# Substitutions in an antibody Fv directed at an ArsR-family regulator

The target is an ArsR-family transcriptional regulator from Alphaproteobacteria: MMGNASDAAALLKALAHEGRLMILCYLAAEGELSVGALEELLGKRQAAVSQLLSRLREDRLVIARRDGKTVYYSLADGPATEVLETLHNIYCS

The starting antibody Fv is: VH: QVQLVQSGAEVKKPGASVKVSCKASGYTPPRFYFNWMRQAPGQGLEWMGWISTSKGTTTYADKFQGRVTFTLDTSISTAYMELSRLRSDDTAVYYCARSYGFGGRSPSPFDIWGQGTLVTVSS VL: DVVMTQSPLSLPVTLGQPASISCRSSQSIPEVFNMTFLHWYLQKPGQSPQLLIYLLSRRYSGVPDRFSGSGSGTDFTLKISRVEAEDVGVYYCMQSQYLPITFGQGTKLEIK

The two are predicted to dock like this:
């Protein structure tokens, strides 16, 4: 039970960044996106988007799939998607 | 390429049930929803509900609550829609479609659709 | 339930000319996290619907740039800058902000 609080805090810390949160929201809505598509949606350069994605991968919040020369990202299965759903429900109602 | 392939056309009598399958092939991101729609002859589209592939949870449009059941067989990437107590006004083409989105609210668009399954209910 | 009302219901267009389809919702469809859950589909004769425009204004993969979507609140528009023969079919708007998900009644586009 106490170990669950530590895991929850780590998850919330991983989500506490506007750029990372917006990436996760776009992936939730679109299923998967390339880095180029995320650059356009966020209005950010490739290096900035790649840095945000690197942090999300380290936290196991996204997964990558290669299709030829293009890498696509999507949400990983896990508790982060449930938190995102909750945030969406709170702020969209 | 991702495809949704549905079972073939069915002819049923009033009071019977029908079970339509929808098989996903090709790569799909790990979390998505199978949505079910129908389209009566010469009419528009009507959403019936969805089932989550990650949780198996269902949402049914109120009009169909109590008559429709969605199920999954994840071992063969297949969703099923069963509609019971059929009436003649259930005659329609039934579609499945894939979506993403935020739980039981604000789903994404339906980006991939099945080919449709005609269900004819006649005495 | 949110009622989606399309106009016109029948739209004959001369090849190469612009076309515009209106969709009005009975409730406001807000922008949330820079997303508006309003989408457009084309159902070509004898086919399943196919996604054209999603999240208000985003073109789905493979959709020509002559298609565009816009609007806000309760008023939404699909525009085709130059109608081609392959654009024939029934166009549907769909809202997915509120459950149940609802479609407009359809706009049949045909070449006159």
């Amino acid at each position: 039970m106490m170990g669950n609080a530590s895991d929850a805090a780590a998850l919330l810390k991983a989500l506490a960044h506007e750029g990372r949160l917006m990436i996760l929201c776009y992936l939730a809505a679109e299923g998967e996106l390339s880095v180029g598509a995320l650059e356009e949606l966020l209005g950010k350069r490739q290096a900035a988007v790649s840095q945000l994605l690197s942090r999300l991968r380290e936290d196991r919040l996204v997964i990558a799939r290669r299709d030829g020369k293009t890498v696509y990202y999507s949400l990983a299965d896990g508790p982060a998607t449930e938190v995102l759903e909750t945030l969406h429900n709170i702020y969209c109602s | 390429q991702v495809q949704l392939v549905q079972s073939g056309a069915e002819v049923k009598k009033p009071g019977a049930s029908v079970k339509v399958s929808c098989k996903a092939s090709g790569y799909t991101p790990p979390r998505f929803y199978f949505n079910w729609m129908r389209q009566a002859p010469g009419q528009g589209l009507e959403w019936m509900g969805w089932i989550s592939t990650s949780k198996g949870t269902t949402t049914y449009a109120d009009k169909f609550q109590g008559r429709v059941t969605f199920t999954l067989d994840t071992s063969i990437s297949t969703a099923y829609m069963e509609l019971s107590r059929l009436r003649s006004d259930d005659t329609a083409v039934y579609y499945c479609a894939r979506s993403y989105g935020f739980g039981g609210r604000s789903p994404s668009p339906f980006d991939i659709w099945g080919q449709g399954t005609l269900v004819t209910v006649s005495s | 339930d949110v009622v989606m009302t399309q106009s016109p219901l029948s739209l004959p267009v001369t090849l190469g000319q612009p076309a515009s389809i209106s969709c009005r919702s009975s409730q406001s469809i807000p922008e949330v996290f820079n997303m508006t859950f309003l989408h457009w589909y084309l159902q070509k004769p004898g086919q399943s619907p196919q996604l054209l425009i999603y999240l208000l204004s985003r073109r789905y993969s493979g959709v020509p740039d002559r298609f565009s979507g816009s609007g806000s609140g309760t008023d939404f528009t699909l525009k085709i800058s130059r109608v081609e023969a392959e654009d024939v079919g029934v166009y549907y708007c769909m809202q997915s902000q509120y459950l149940p998900i609802t479609f407009g009644q359809g706009t049949k586009l045909e070449i006159k």

The site spans two largely helical stretches of the target, Met22 to Glu30 and Thr81 to Cys92, with neighboring loop and strand residues. Structures and binding effects alike are computed, not measured. Numbering is sequential along each chain; antibody residues are labeled heavy or light, and unlabeled residues are the target's.

## Heavy Arg27, heavy Leu109 and light Asn58

This variant has arginine in place of heavy Tyr27, which rests against Arg65, and leucine in place of heavy Pro109, which grazes Ala29. Asparagine replaces light Arg58, which contacts Tyr26 and Leu41 and forms a salt bridge with Glu30. Following these substitutions, the complex shows greatly impaired predicted binding, with no reliable binding geometry. Losing the salt bridge and placing a positive charge near Arg65 may both contribute.

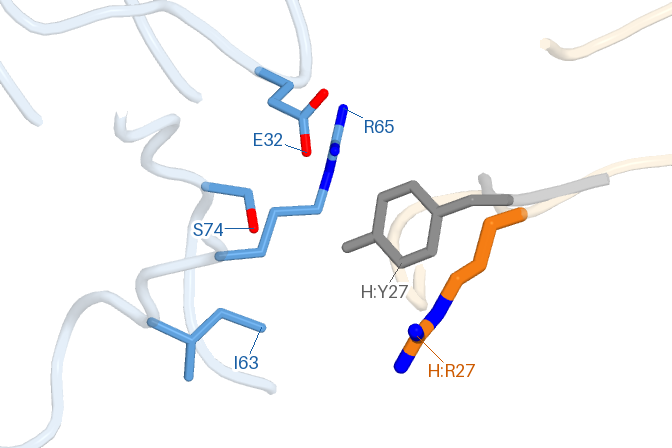
Arginine (orange) in place of heavy Tyr27 (gray), with target Glu32, Ile63 and Arg65 (blue). Here and below, any dashes link polar atoms that lie close in one sampled model; the description keeps to bonds found in a majority of the models.

## Heavy Ile27, heavy Arg100 and light Asn55

Isoleucine stands in place of heavy Tyr27, beside Arg65; arginine in place of heavy Tyr100, against Glu30 and Gly31; and asparagine in place of light Leu55, also against Glu30. In this variant, predicted binding is far weaker than in the starting design. The antibody's placement is uncertain, and the three effects cannot be separated here.

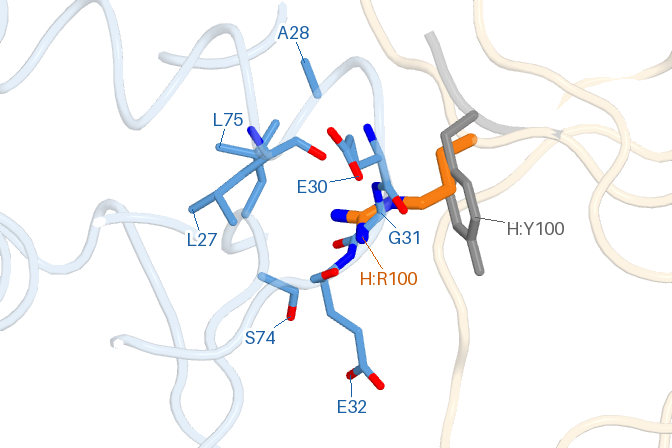
Arginine in place of heavy Tyr100, overlaid on the starting complex near target Glu30 and Gly31.

## Heavy Tyr31, Gln101 and Thr105

Tyrosine replaces heavy Arg31, which pairs with Asp77 and touches Thr81. Glutamine replaces heavy Gly101, whose backbone hydrogen-bonds to that of Ala28, and threonine replaces heavy Arg105, which contacts Asn89. For this binder, the combination severely hinders predicted binding. No dependable complex emerges, perhaps owing to the lost salt bridge or crowding near Ala28.

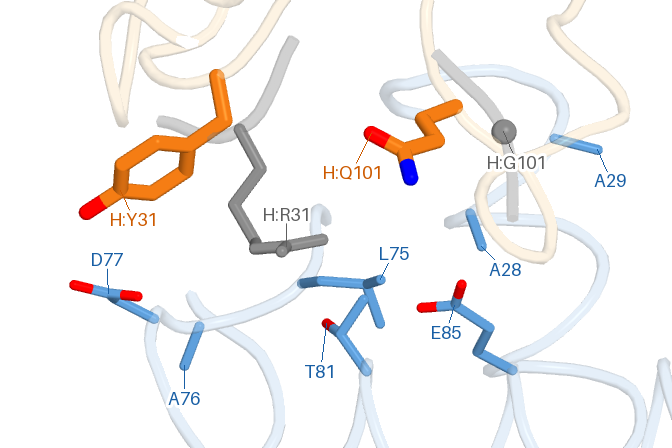
Tyrosine and glutamine in place of heavy Arg31 and Gly101, with target Ala28, Asp77 and Thr81.

## Heavy Arg100

Arginine in place of heavy Tyr100, the ring against Glu30 and Gly31, now appears alone. Following this substitution, modeled binding is greatly impaired and the antibody has no well-defined position. This change could therefore account for its earlier triple variant's result. A nearby glutamate does not guarantee a useful salt bridge, which also requires suitable geometry.

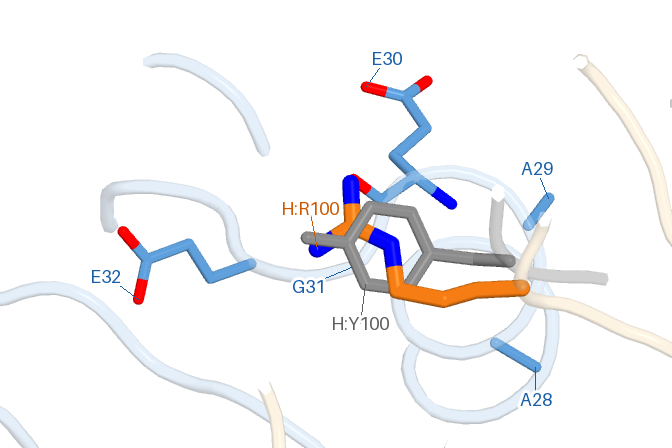
Arginine in place of heavy Tyr100, with target Glu30, Gly31 and Glu32.

## Heavy Leu27, heavy Arg33 and light Ile32

Leucine replaces heavy Tyr27, next to Arg65; arginine replaces heavy Tyr33, which has no consistent target contact; and isoleucine replaces light Val32, which touches Cys92. In this variant, computed binding is far weaker than in the starting design. Without a trustworthy structure, contacts cannot explain the loss.

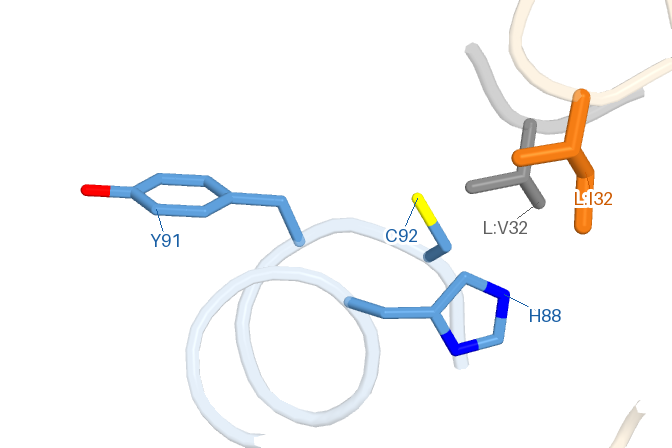
Isoleucine in place of light Val32, with target His88, Tyr91 and Cys92.

## Heavy Ala29, heavy Phe33 and light Trp37

Alanine stands in place of heavy Pro29, which lies against Gly31 and Glu32. Phenylalanine replaces heavy Tyr33, which lacks a steady partner, and tryptophan replaces light Phe37, which contacts His88. For this binder, the set is predicted to be roughly binding-neutral, and the starting design is retained.

Heavy Ala29 keeps only Gly31, while the larger light Trp37 reaches both His88 and Ala29. Light Met35 loses target Ala29, so gains and losses may offset one another.

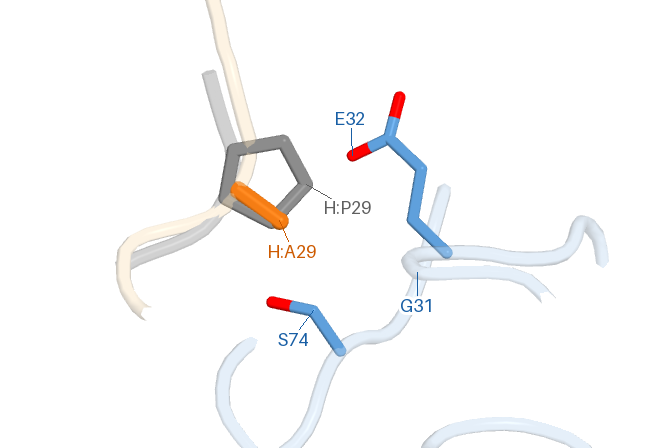
Alanine in place of heavy Pro29, with target Gly31, Glu32 and Ser74.

## Heavy Arg102

Arginine takes the place of heavy Phe102, whose ring sits among Cys25, Ala28, Leu84, Glu85 and His88. Following this substitution, the complex shows sharply impaired predicted binding and cannot be modeled with confidence. The largely nonpolar patch between the helices probably cannot accommodate a charged group, despite the nearby Glu85.

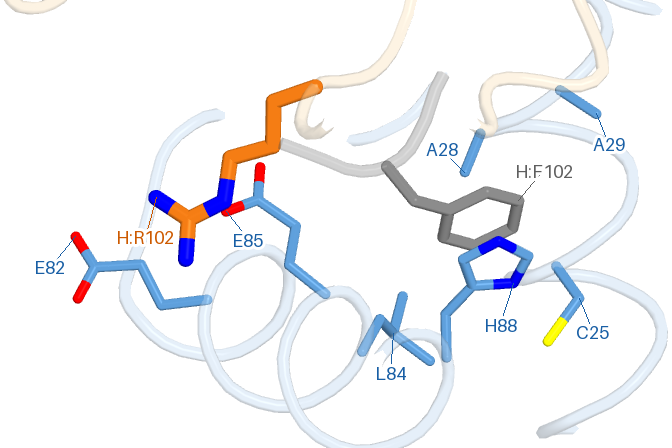
Arginine in place of heavy Phe102, overlaid on the starting complex near target Cys25, Leu84 and Glu85.

## Heavy Tyr101, heavy Tyr102 and light Ile58

Tyrosines replace heavy Gly101, the backbone partner of Ala28, and heavy Phe102, between the helices. Isoleucine replaces light Arg58, the charge partner of Glu30. In this variant, binding is expected to be far weaker than in the starting design, and the arrangement is unresolved. Added bulk, a buried hydroxyl and the missing salt bridge are all plausible causes.

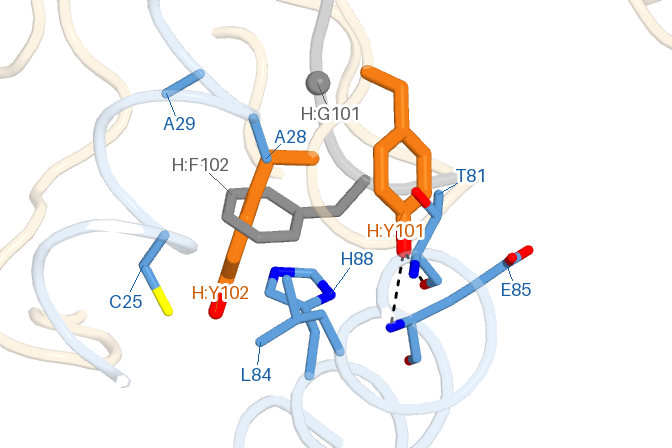
Tyrosines in place of heavy Gly101 and Phe102, with target Cys25, Ala28 and Leu84.

## Heavy His100, Leu106 and His109

Histidine stands in place of heavy Tyr100, against Glu30 and Gly31. Leucine replaces heavy Ser106, which touches and hydrogen-bonds to His88, and histidine replaces heavy Pro109, which grazes Ala29. For this binder, the combination greatly helps predicted binding. It becomes the best design so far, and all three substitutions are carried forward.

Heavy His100 keeps the tyrosine's contacts, heavy Leu106 lies against His88 without the hydrogen bond, and heavy His109 only brushes Ala29 and Glu30. Elsewhere, heavy Phe102 gains Ala29 as light Met35 loses it, the heavy Arg105 backbone bonds to Glu85, and light Val32 reaches Tyr91. Better nonpolar packing or a resettled heavy CDR3 loop may be responsible, but no single substitution can be credited.

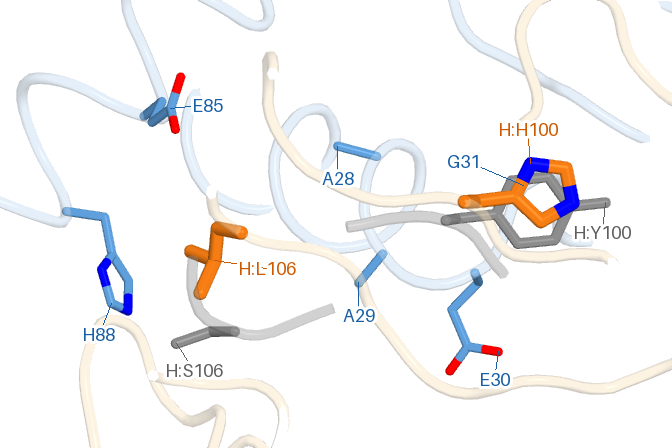
Histidine and leucine in place of heavy Tyr100 and Ser106, with target Glu30, Gly31 and His88.

## Heavy Ala100

Alanine in place of heavy His100 removes the ring beside Glu30 and Gly31. In this variant, predicted binding is about as strong as in the best design so far, which keeps its histidine. The alanine only skims Ala28 through Gly31, while light Phe37 gains Ala29 and heavy Pro29 loses Gly31. Ring packing here seems dispensable, suggesting that arginine's earlier penalty arises from its own charge or length.

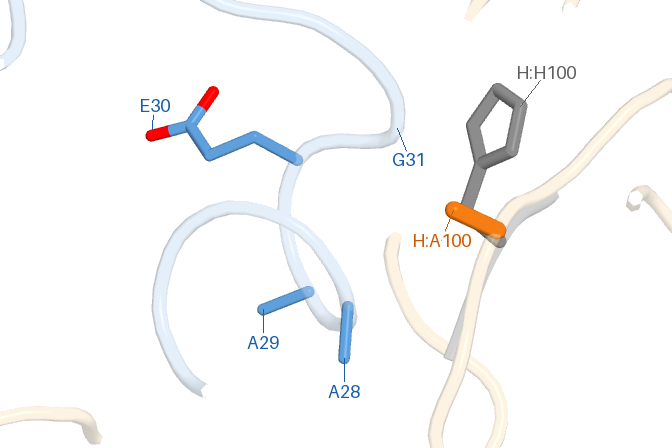
Alanine in place of heavy His100, with target Ala28 through Gly31.

## Heavy Val102

Valine takes the place of heavy Phe102, which now contacts Cys25, Ala28, Ala29, Leu84 and Glu85. Following this substitution, the complex shows greatly impaired computed binding. Valine reaches only Thr81 and Glu85, leaving the Cys25 helix behind. Hydrophobicity alone appears insufficient: the side chain probably has to span both helices.

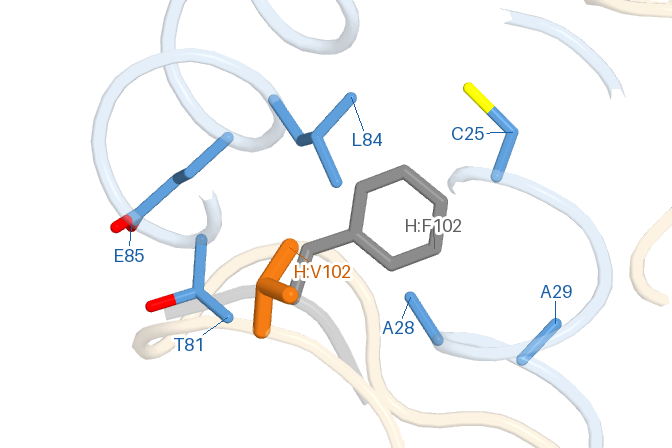
Valine in place of heavy Phe102, with target Cys25, Thr81, Leu84 and Glu85.

## Heavy Leu101

Leucine stands in place of heavy Gly101, which bonds backbone to backbone with Ala28. In this variant, modeled binding is far weaker than in the best design so far, with no convincing placement. So close a backbone approach probably leaves little room for a side chain, consistent with the variants carrying glutamine or tyrosine here.

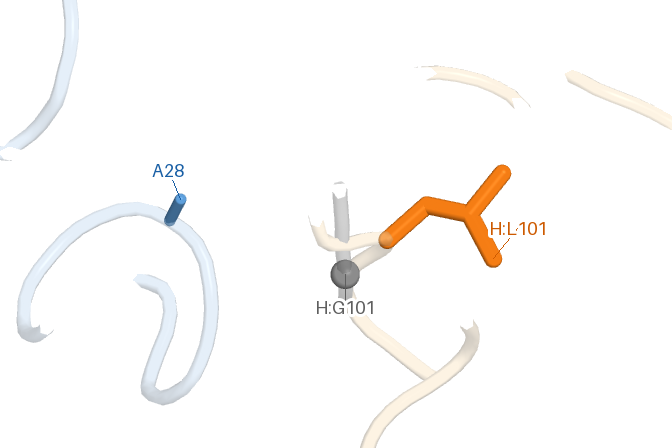
Leucine in place of heavy Gly101, with target Ala28.

## Light Glu30

Glutamate takes the place of light Pro30, which rests on Cys92. For this binder, the substitution hinders predicted binding. The Cys92 contact persists, so contacts do not explain the decline; proline's rigidity may help shape light CDR1.

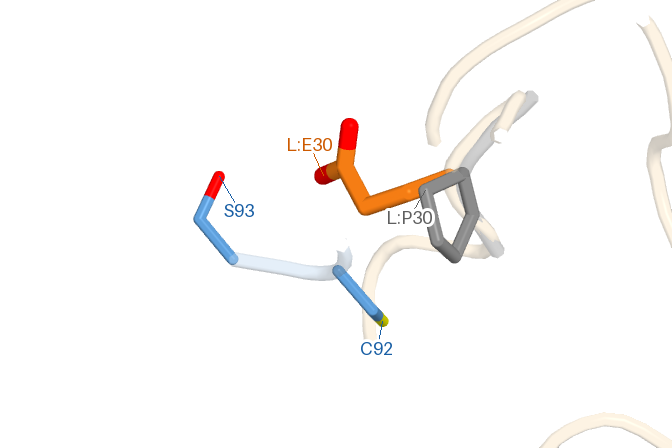
Glutamate in place of light Pro30, with target Cys92 and Ser93.

## Heavy Ser29, heavy Arg100 and light Gly34

Serine replaces heavy Pro29, which meets Gly31, Glu32 and Ser74, and arginine replaces heavy His100, beside Glu30 and Gly31. Glycine replaces light Asn34, which touches Met22 and hydrogen-bonds to Tyr26. Following these substitutions, predicted binding is severely impaired and the interface is undefined. The arginine is a likely contributor, given its earlier effect alone, although the others may add to the loss.

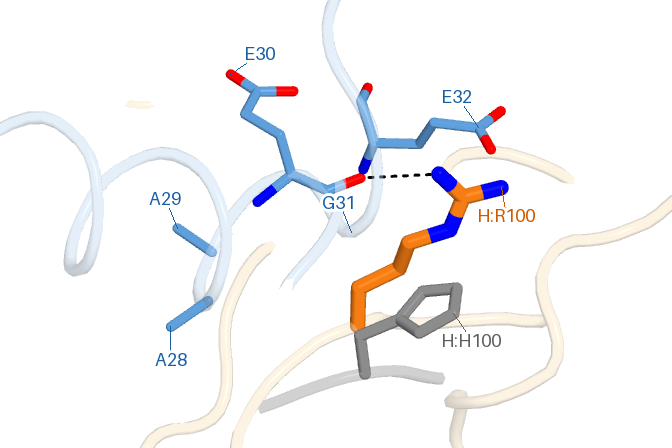
Arginine in place of heavy His100, with target Glu30, Gly31 and Glu32.

## Heavy Ser31, Tyr103 and Tyr105

Serine stands in place of heavy Arg31, now hydrogen-bonded to Thr81. Tyrosines replace heavy Gly103, which brushes Thr81 and Glu85, and heavy Arg105, whose backbone bonds to Glu85. In this variant, computed binding is far weaker than in the best design so far.

Heavy Tyr105 hydrogen-bonds to Asn89 and the Glu85 backbone, but heavy Ser31 only grazes Asp77 and heavy Tyr103 adds no firm contact. Heavy Phe102 loses Ala29 and light Phe33 loses Tyr91, so disturbed packing may outweigh the new bonds.

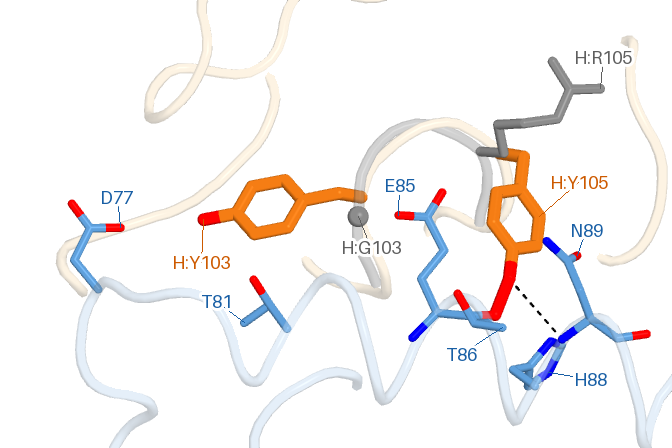
Tyrosines in place of heavy Arg105 and Gly103, with target Thr81, Glu85 and Asn89.

## Heavy Phe103

Phenylalanine takes the place of heavy Gly103, in slight contact with Thr81 and Glu85. For this binder, the substitution strongly hinders predicted binding, leaving no reliable structure. As with tyrosine here, a ring may crowd the helix or distort the loop that presents heavy Phe102.

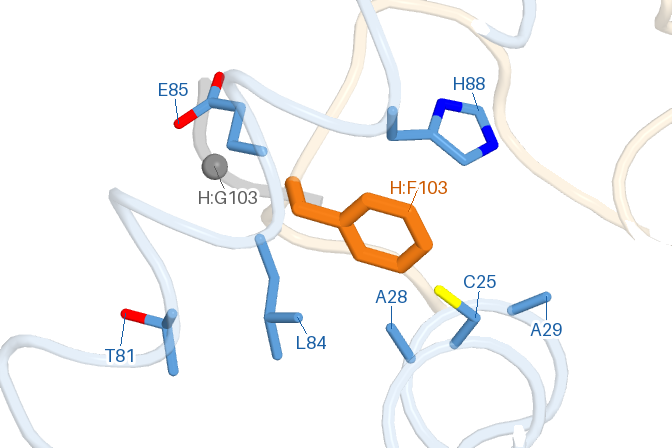
Phenylalanine in place of heavy Gly103, with target Thr81, Leu84 and Glu85.

## Light Met32

Methionine stands in place of light Val32, which nestles against His88, Tyr91 and Cys92. Following this substitution, the complex shows impaired modeled binding. Methionine keeps those partners, but light Phe33 loses Leu87 and Tyr91, and heavy Gly104 loses its backbone bond to Glu85. The longer side chain may displace its neighbors.

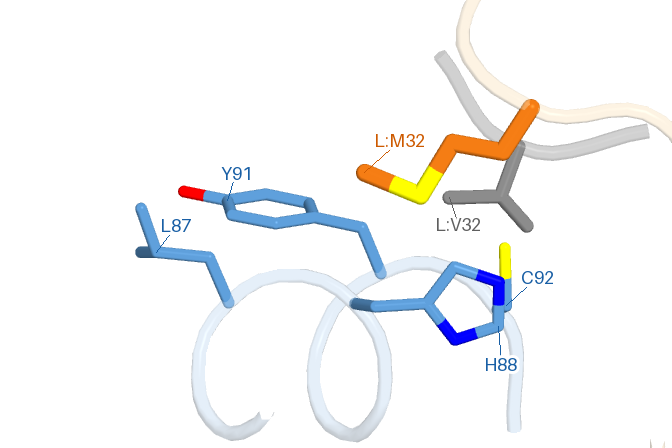
Methionine in place of light Val32, with target Leu87, His88, Tyr91 and Cys92.

## Heavy Glu104

Glutamate takes the place of heavy Gly104, whose backbone hydrogen-bonds to Glu85. In this variant, predicted binding is stronger than in the best design so far, and the substitution is kept.

The bond to Glu85 remains, the heavy Gly103 backbone gains hydrogen bonds to Thr81, and light Gln97 bonds to His88. Heavy Arg105 and heavy Ser108 lose their bonds to Glu85 and Ala29, respectively. The new side chain has no evident target partner, so it may act indirectly by favoring a better-fitting loop conformation.

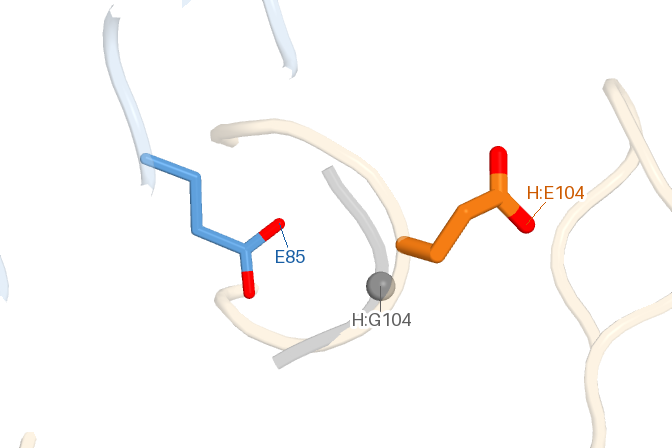
Glutamate in place of heavy Gly104, with target Glu85.

## The resulting design and the target's preferences

The overall best design carries heavy His100, Glu104, Leu106 and His109 and is predicted to bind far better than the start: VH: QVQLVQSGAEVKKPGASVKVSCKASGYTPPRFYFNWMRQAPGQGLEWMGWISTSKGTTTYADKFQGRVTFTLDTSISTAYMELSRLRSDDTAVYYCARSHGFGERLPSHFDIWGQGTLVTVSS VL: DVVMTQSPLSLPVTLGQPASISCRSSQSIPEVFNMTFLHWYLQKPGQSPQLLIYLLSRRYSGVPDRFSGSGSGTDFTLKISRVEAEDVGVYYCMQSQYLPITFGQGTKLEIK

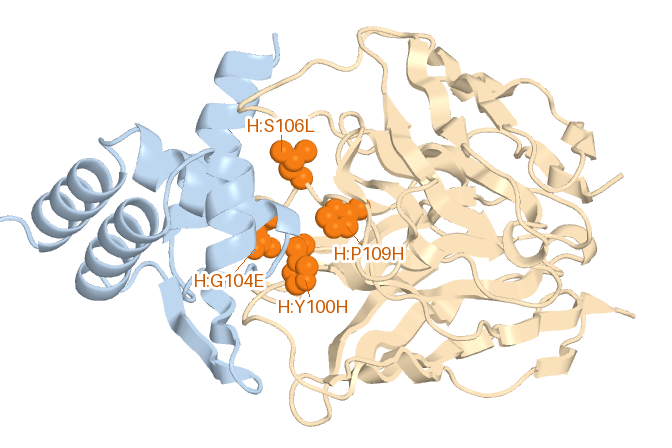
The final complex, with the target pale blue, the antibody pale orange and the substituted side chains as orange spheres.

The predictions favor a heavy CDR3 that sets a large nonpolar ring, heavy Phe102, between the target helices. The flanking heavy Gly101 and Gly103 appear to let the backbone approach and bond to Ala28 and Thr81. Glutamate is preferred to glycine at heavy position 104, and heavy His100, Leu106 and His109 are favored as a set, although alanine serves about equally at heavy position 100.

Around this core, the predictions favor compact, nonpolar light Pro30 and Val32 near Cys92. The best model also retains light Phe33 across both helices, light Arg58 paired with Glu30, heavy Tyr27 against Arg65 and heavy Arg31 against Thr81, though no variant isolates their contributions. The predictions disfavor arginine at heavy position 100 or 102, a small side chain at heavy 102, bulk at heavy 101 or 103, glutamate at light 30 and methionine at light 32.